The target is an ASCH domain-containing protein from Morganella morganii, and the sequence used here may be just one domain of it. The site is a largely helical surface with many aromatic side chains, bordered by strands and loops from the start of the chain.

Target sequence: MKDRIKFSDEMLAAVIDGRKTQTRRIMKPQPVLNGNFYEVFGAGWSKGIKRVTVAPGHSLERNFPYGLVDKKIPFADKDGNIKGEIEIVDVWLQRVQEISQEDAIAEGAPPNHSSIDAVSRYFGFPDFPRSWFGQAWWHIYGEKAWKDNPWVWVIEFKQIQEG

The binder is a 68-residue minibinder with an N-terminal loop and two helices.

Starting sequence: MDFEKSKNGKGEFTWLTFARALLTQATNKLAEEIRNGGPAAIRKAKEIFKIALDFFLEALEEDLKRRQ

Folding the sequences together gives this model.
């Protein structure tokens, strides 16, 4: 069980500014595809399902590393210094490449930039926010971690503000 | 493995890092198309490179201004 969520300097600024309200963390172990069904932690779903809700009390929640839905967790800089607290408002499973444009913006990507959209599409991303997210993922985890298209915990949160 | 494992300033993902990554990809693609592509592919790769370069220059200017 993790006692805090760390963010890089750029991501931390986005959290504090209220721009970043989602973070994606690689699942360990990864769900295993057996025929037409994925399985992990005693849970299962058909391979056509793209979003798997982590319900309170479910085996998925019991295995979630950052606590419980509707609970608070401190957030910190890259060195572990606490900078505030977030409330986890939703958790779901998704494969990392299934991120929508809106969710890439919630990860901290800036909104659309028309000229860079052309560059993004040239290199195989649908738009600028998703190219930004993919490049961030490659930088942090390596190119293979994107190409493998792993299942991730998607953590939606809100910053707890005093006053 | 995750954001919690990043240890150095060179590992930070910033606007400049993002812009540099796009420029690097555009540079590599342009080189590949010059070696192996046709005139239309080279022209497109050049166009993409110019856009990526402009974006990188903007990101660099923003970064240097913040250091002032």
């Amino acid at each position: 069980m993790k006692d805090r969520i760390k963010f890089s300097d750029e991501m931390l600024a986005a959290v504090i500014d209220g721009r970043k309200t989602q973070t994606r963390r690689i699942m360990k172990p990864q769900p295993v595809l057996n025929g037409n069904f994925y399985e992990v932690f005693g849970a299962g779903w058909s391979k056509g399902i793209k979003r798997v809700t982590v319900a309170p009390g479910h085996s998925l929640e019991r295995n979630f590393p950052y606590g419980l839905v509707d609970k608070k967790i401190p957030f910190a800089d890259k060195d572990g210094n606490i900078k505030g607290e977030i409330e986890i408002v939703d958790v779901w499973l998704q494969r990392v490449q299934e991120i929508s444009q809106e969710d890439a913006i919630a990860e901290g990507a800036p909104p659309n930039h028309s000229s860079i959209d052309a560059v993004s599409r040239y290199f195989g991303f649908p738009d600028f926010p998703r190219s930004w997210f993919g490049q961030a993922w490659w930088h942090i985890y390596g190119e293979k971690a994107w190409k493998d298209n792993p299942w991730v915990w998607v953590i939606e949160f809100k910053q707890i503000q005093e006053g | 493995m995750d954001f919690e494992k990043s240890k150095n300033g060179k590992g930070e993902f910033t606007w400049l890092t993002f812009a540099r990554a796009l420029l690097t990809q555009a540079t590599n693609k342009l080189a590949e198309e010059i070696r192996n592509g046709g005139p239309a592919a080279i022209r497109k790769a050049k166009e993409i490179f110019k856009i990526a370069l402009d974006f990188f220059l903007e990101a660099l200017e923003e970064d240097l201004k913040r250091r002032q």

Every structure here is a prediction, and every verdict on binding is computed from those structures rather than measured. Each variant makes replacements in the working design, the best binder so far, and is compared with it.

What does D2->S/E4->Q do? Predicted binding is essentially unchanged, so the starting design stays. Binder D2 lay against target R25 and Y141, and binder E4 formed a salt bridge with target K2. Neither neutral replacement keeps a steady contact, and binder Q25 loses its hydrogen bond to target Q135, yet these losses seem to cost little.

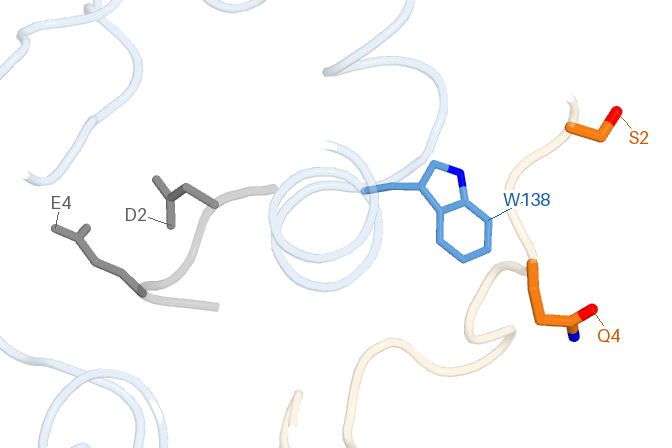
D2->S/E4->Q near target W138, with the old binder overlaid on the new pose and, as in every close-up, old side chains gray, new ones orange and target residues blue. Dashes in these pictures mark polar contacts in a single prediction; only those that persist from model to model count as bonds in the text.

How does E12->I/A45->N fare? The modelled interface deteriorates sharply. Loop residue E12 hydrogen-bonded to the backbone of target D9 and, through its own backbone, to target H139, while A45 in the second helix only grazed target Y122. The variant cannot be placed confidently on the target, leaving no new contacts to interpret.

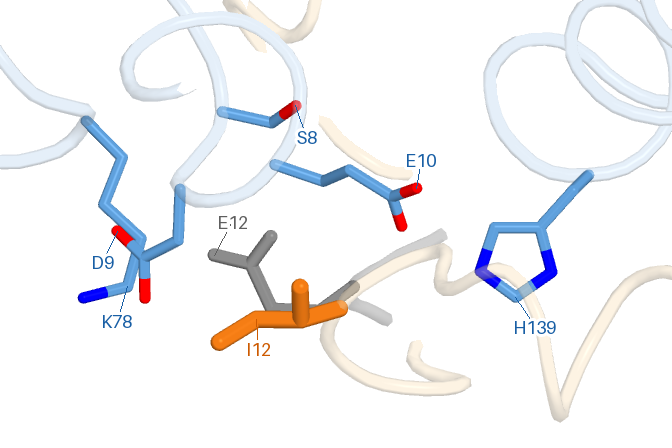
E12->I beside target S8, D9, E10 and H139.

What about F18->Y/I51->L? This pair is predicted to strengthen binding and enters the working design. In the first helix, tyrosine keeps the phenylalanine's packing against target F128, S131, W132 and Q135, and its hydroxyl allows a new hydrogen bond to S131. In the second helix, L51 keeps target V119 but leaves S115. The new bond is the likelier source of the gain, though the replacements came together.

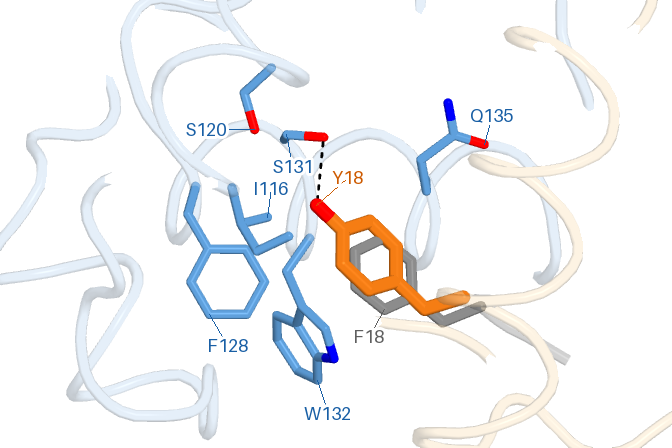
F18->Y among target F128, S131, W132 and Q135.

What follows from E4->P/F13->M? Predicted binding is reduced. Binder position 4 moves from target K6 to I140. The ring of loop residue F13 lay against target W132, Q135, A136 and H139, whereas methionine finds no lasting partner, so a flexible chain may be a poor substitute for that flat surface.

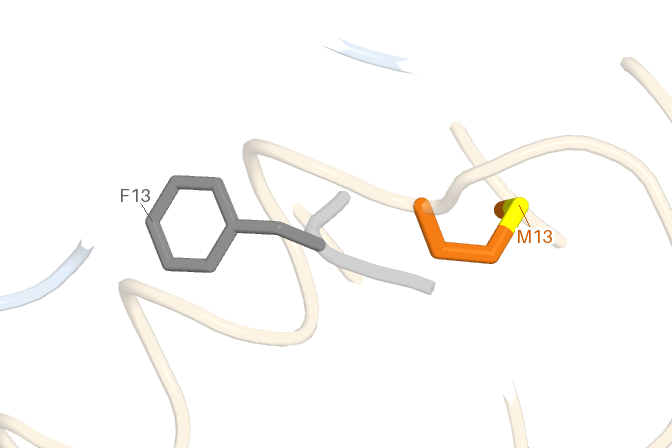
F13->M, with the old binder overlaid on the new pose.

How does the loop respond to F3->L/E4->Y? Predicted binding holds about level, and the pair is not kept. Leucine meets target S8 and I140 as phenylalanine did, and tyrosine takes over the contact with target K6. Quite different side chains seem able to do these jobs.

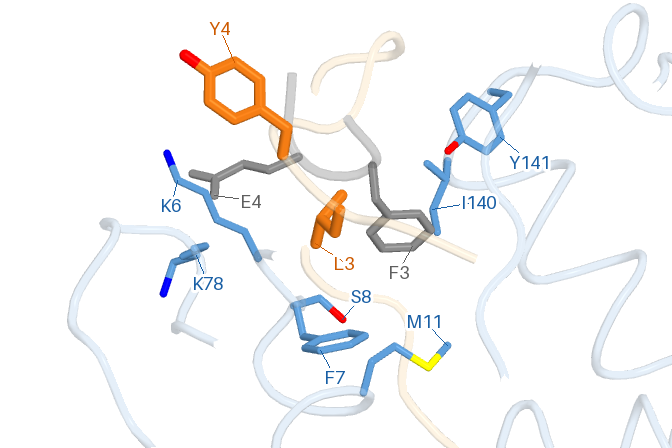
F3->L/E4->Y near target K6, S8 and I140.

What happens with E4->F/Y18->F? The variant is predicted to bind more weakly. Binder F4 adds target F7 to the existing K6 contact. Binder F18 keeps the tyrosine's packing but cannot hydrogen-bond to target S131, which supports the idea that the hydroxyl is useful.

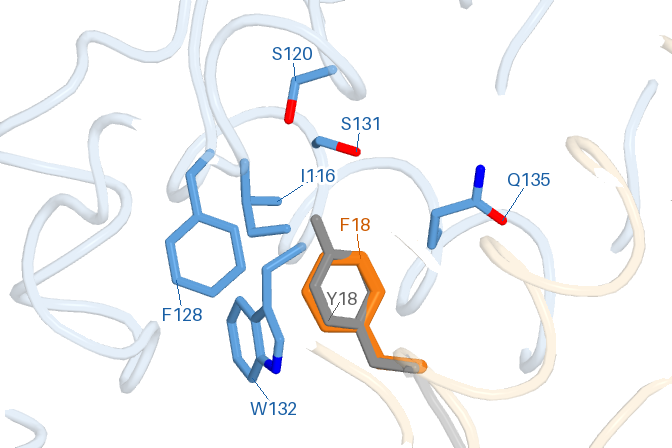
Y18->F among target F128, S131, W132 and Q135.

Does M1->F/R66->L make a difference? Predicted binding barely moves, and the working design stands. The binder's first residue brushes target R25 in either form, and as phenylalanine also K6. Near the binder's other end, R66 gives up a salt bridge with target E10, which appears dispensable here.

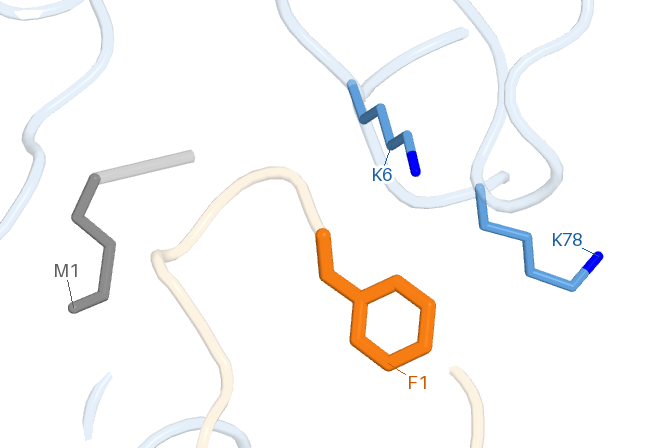
M1->F near target K6 and K78, with the old binder overlaid on the new pose.

And E12->S/F13->K? The pair is computed to be strongly unfavorable. Serine removes a negative charge close to target D9, but neither new side chain settles on the target. The pose shifts, the packing of binder F13 is gone, and binder G11 loses its backbone hydrogen bond to target H139. This stretch of loop may anchor the binder.

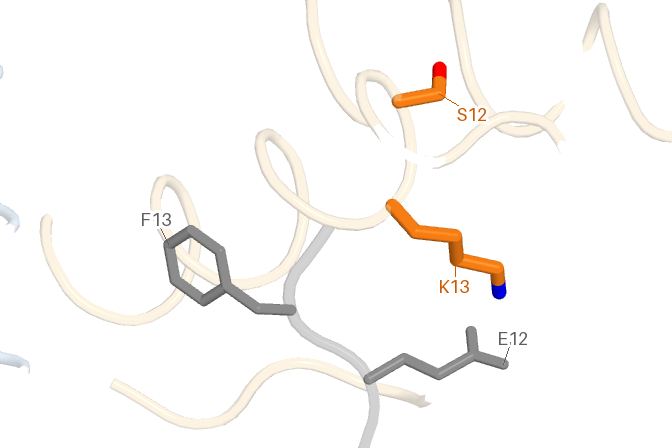
E12->S/F13->K, with the old binder overlaid on the new pose.

What comes of S6->L/A26->V? Predicted binding is greatly reduced. Loop position 6 stays marginal, skimming target I140 and now S8. In the first helix, valine meets target F123 as alanine did, but binder I48 loses its contact with that ring. The branched valine may crowd a spot where both helices converge.

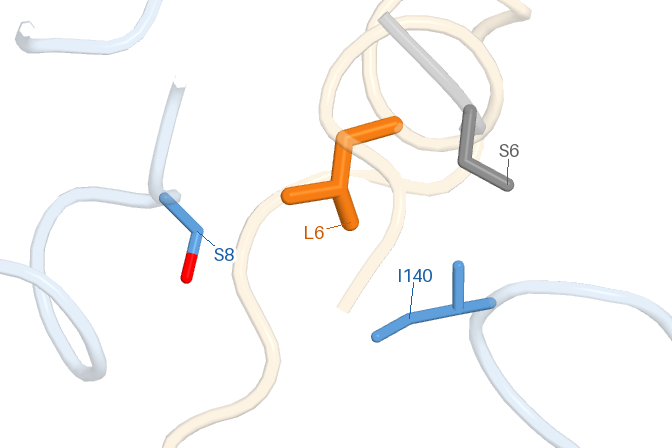
S6->L near target S8 and I140, with the old binder overlaid on the new pose.

Where does G11->Y/T14->Q lead? The modelled interface deteriorates. Binder Y11 no longer makes the glycine's backbone hydrogen bond to target H139 and only brushes I140, while Q14 loosens the contact with target E10. Glycine can adopt backbone angles that other residues resist, which this loop may need.

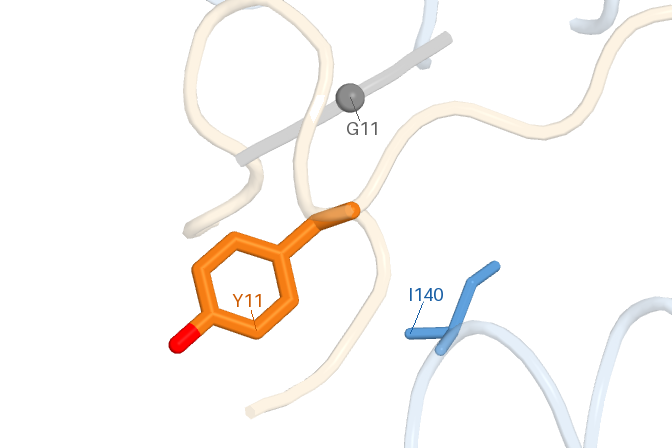
G11->Y near target I140, with the old binder overlaid on the new pose.

What is the effect of K7->R/K29->L? It is predicted to weaken binding greatly. Loop residue K7 rested on target Y141, and arginine makes no steady contact. In the first helix, leucine still meets target Y122 and F123, though without lysine's reach or its charge, which can interact favorably with aromatic rings. The contacts alone do not explain so large a drop.

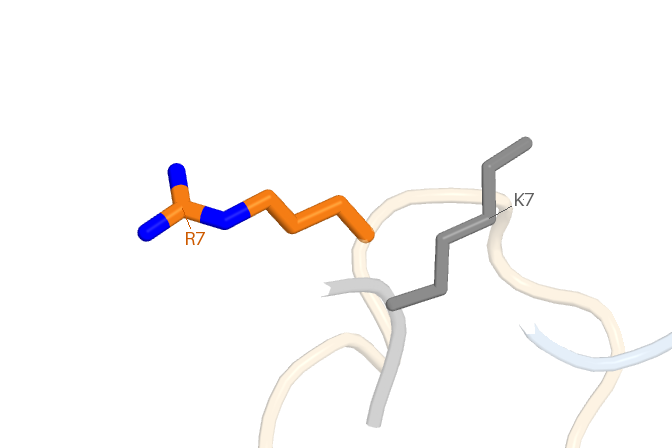
K7->R, with the old binder overlaid on the new pose.

How about Y18->H/A45->V? Predicted binding falls steeply. Histidine keeps the tyrosine's partners, including the hydrogen bond to target S131, and valine grazes target Y122 much as alanine did. Binder W15, however, loses target F128. The smaller, more polar ring may fill its place poorly, or position 45 may lack room, but the hydrogen bond evidently guarantees nothing.

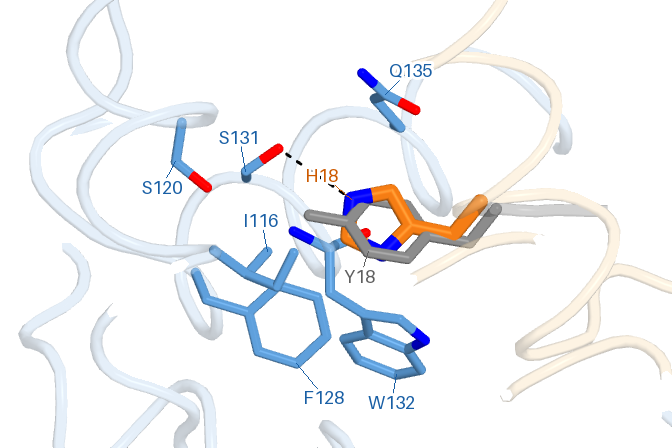
Y18->H among target F128, S131, W132 and Q135.

What does K5->E/K44->R bring? The modelled interface improves, and this becomes the working design. Loop residue K5 had no steady partner, whereas glutamate lies at the edge of target K2, R25, I26 and Y141, where negative charge plausibly suits the two basic residues. In the second helix, R44 keeps the contact with target Y122. Binder M1 and W15 also pick up target W132, and binder S6 hydrogen-bonds to the backbone of I140, so the gain may be spread widely.

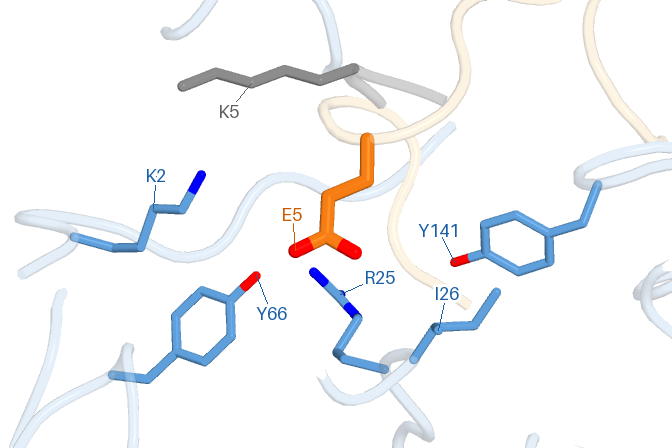
K5->E beside target K2, R25, I26 and Y141.

How is T14->Y/W15->D received? The pair is computed to be unfavorable. Binder Y14 makes fuller contact with target E10. But W15, in the first helix, covered target P110, H113, F128 and W132, and aspartate trades that for a hydrogen bond to W132 while bringing negative charge near E10. Lost nonpolar packing and repulsion are both plausible costs.

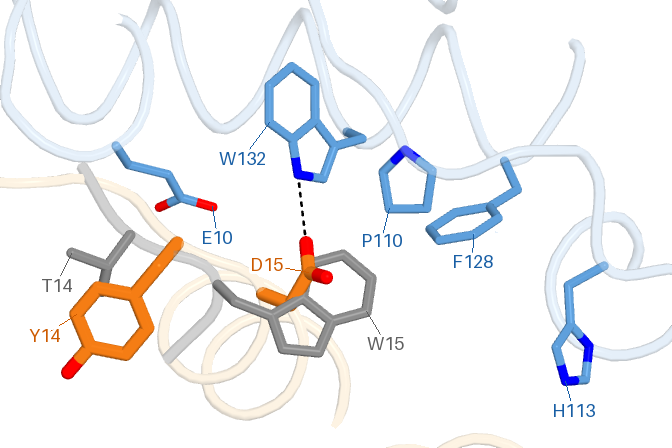
T14->Y/W15->D near target E10, P110, H113, F128 and W132.

What happens under I48->Y/R66->E? The variant is predicted to bind far more weakly. From the second helix, I48 fitted against target V119, Y122 and F123. Tyrosine reaches A118 but loses F123, and binder L22 comes away from V119, suggesting that the ring disrupts the fit of the helices. Binder E66 loses the salt bridge to target E10, although R66->L gave that up with little apparent cost.

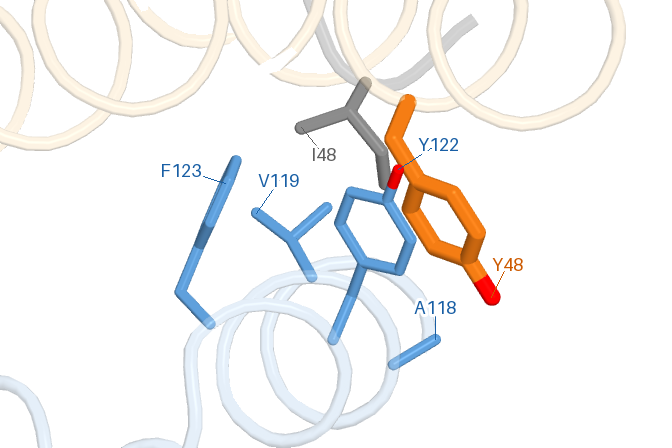
I48->Y among target A118, V119, Y122 and F123.

And what of K10->G/Y18->F? Predicted binding is reduced. Glycine removes the side chain that the binder's loop laid against target H139, and phenylalanine again forfeits the hydrogen bond to target S131. New contacts elsewhere, such as binder F55 with target F128, do not compensate. Both returns to F18 point the same way, though neither tests it alone.

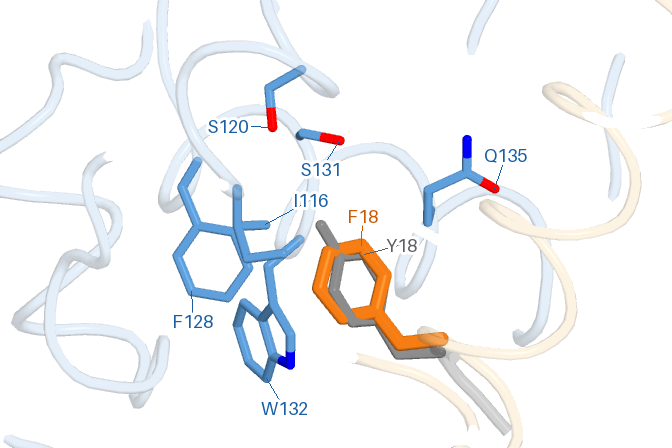
Y18->F beside target F128, S131, W132 and Q135.

What does W15->M/L51->V yield? The variant is predicted to bind more tightly and is carried forward. Methionine retains target P110, F128 and W132, letting go of H113, so a nonpolar side chain seems sufficient without tryptophan's bulk. Valine keeps target V119 and regains S115. Binder E12 adds a hydrogen bond to the backbone of target E10, while binder M1 sheds several contacts. No single change can be credited.

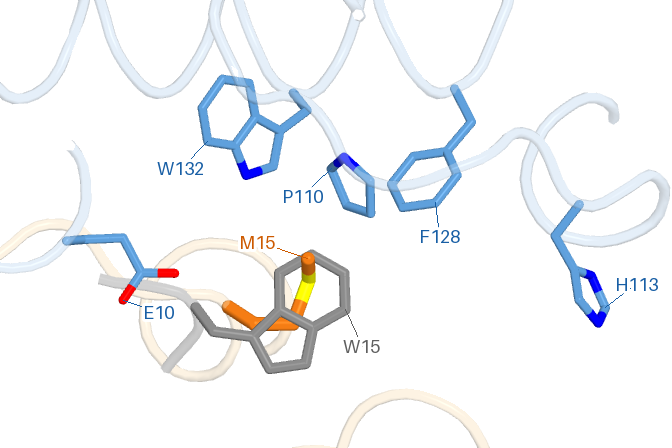
W15->M near target P110, H113, F128 and W132.

How does E12->I/A45->L turn out? The modelled interface deteriorates badly. Isoleucine still touches target D9 but loses S8 and the glutamate's hydrogen bonds to the backbone of D9 and E10. Leucine presses more fully on target Y122, and binder M1 gains contacts, to no avail. Those hydrogen bonds may outweigh the repulsion from D9, or enlarging position 45 may be the trouble.

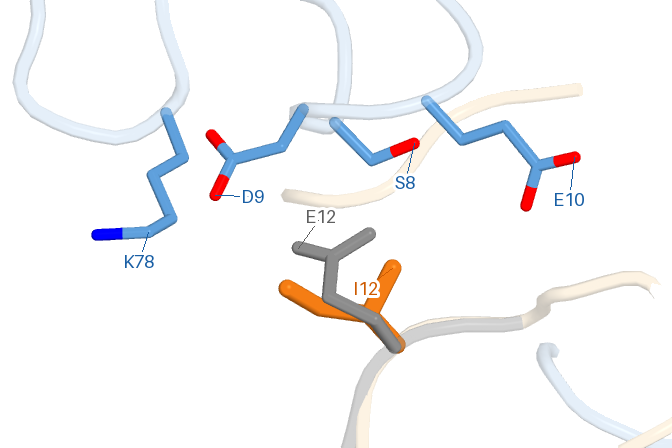
E12->I beside target S8, D9 and E10.

What about F3->Y/K7->R? Predicted binding is about the same, so the working design stays. Binder position 3 exchanges target R25, I140 and a backbone hydrogen bond to Y141 for contacts with F7 and S8, and R7 loses a faint touch on target I140. Since K7->R is tolerated here, K29->L becomes the likelier cause of the earlier drop, although the surrounding design differs.

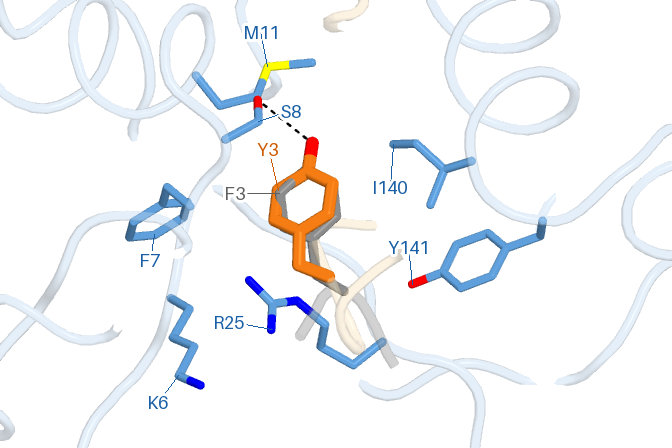
F3->Y near target F7, S8, R25, I140 and Y141.

The best design overall therefore carries K5->E/W15->M/F18->Y/K44->R/I51->V. It is predicted to bind far more tightly than the start, with a confidently modelled interface.

Final sequence: MDFEESKNGKGEFTMLTYARALLTQATNKLAEEIRNGGPAAIRRAKEIFKVALDFFLEALEEDLKRRQ

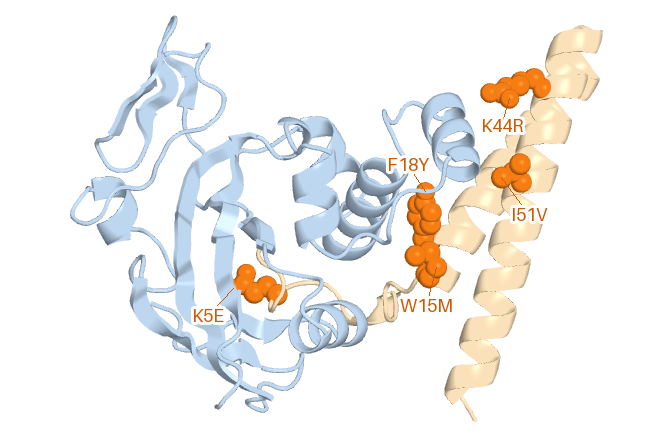
The final complex, with the target pale blue, the binder pale orange and side chains that differ from the start shown as orange spheres.

So what does this target want? Bearing in mind that every replacement came with a partner, the predictions favor covering the patch around target F128 and W132 with three binder residues: an aromatic F13, a nonpolar residue such as methionine at 15, and Y18 with its hydrogen bond to target S131. In the loop, they favor G11 for its backbone bond to target H139 and E12 for its bonds to the backbone of target D9 and E10.

Along target S115 to F123, they favor close packing by binder L22, A26, I48, V51 and F55, with the long basic side chains K29 and R44 against target Y122. Binder positions 1 to 4 are forgiving, while E5 suits the basic surface nearby and ends in a salt bridge with target K28.

The predictions argue against enlarging binder A26, A45 or I48, placing an acid at 15, substituting phenylalanine or histidine for Y18, shortening K29 to leucine, or disturbing the loop from G11 to F13.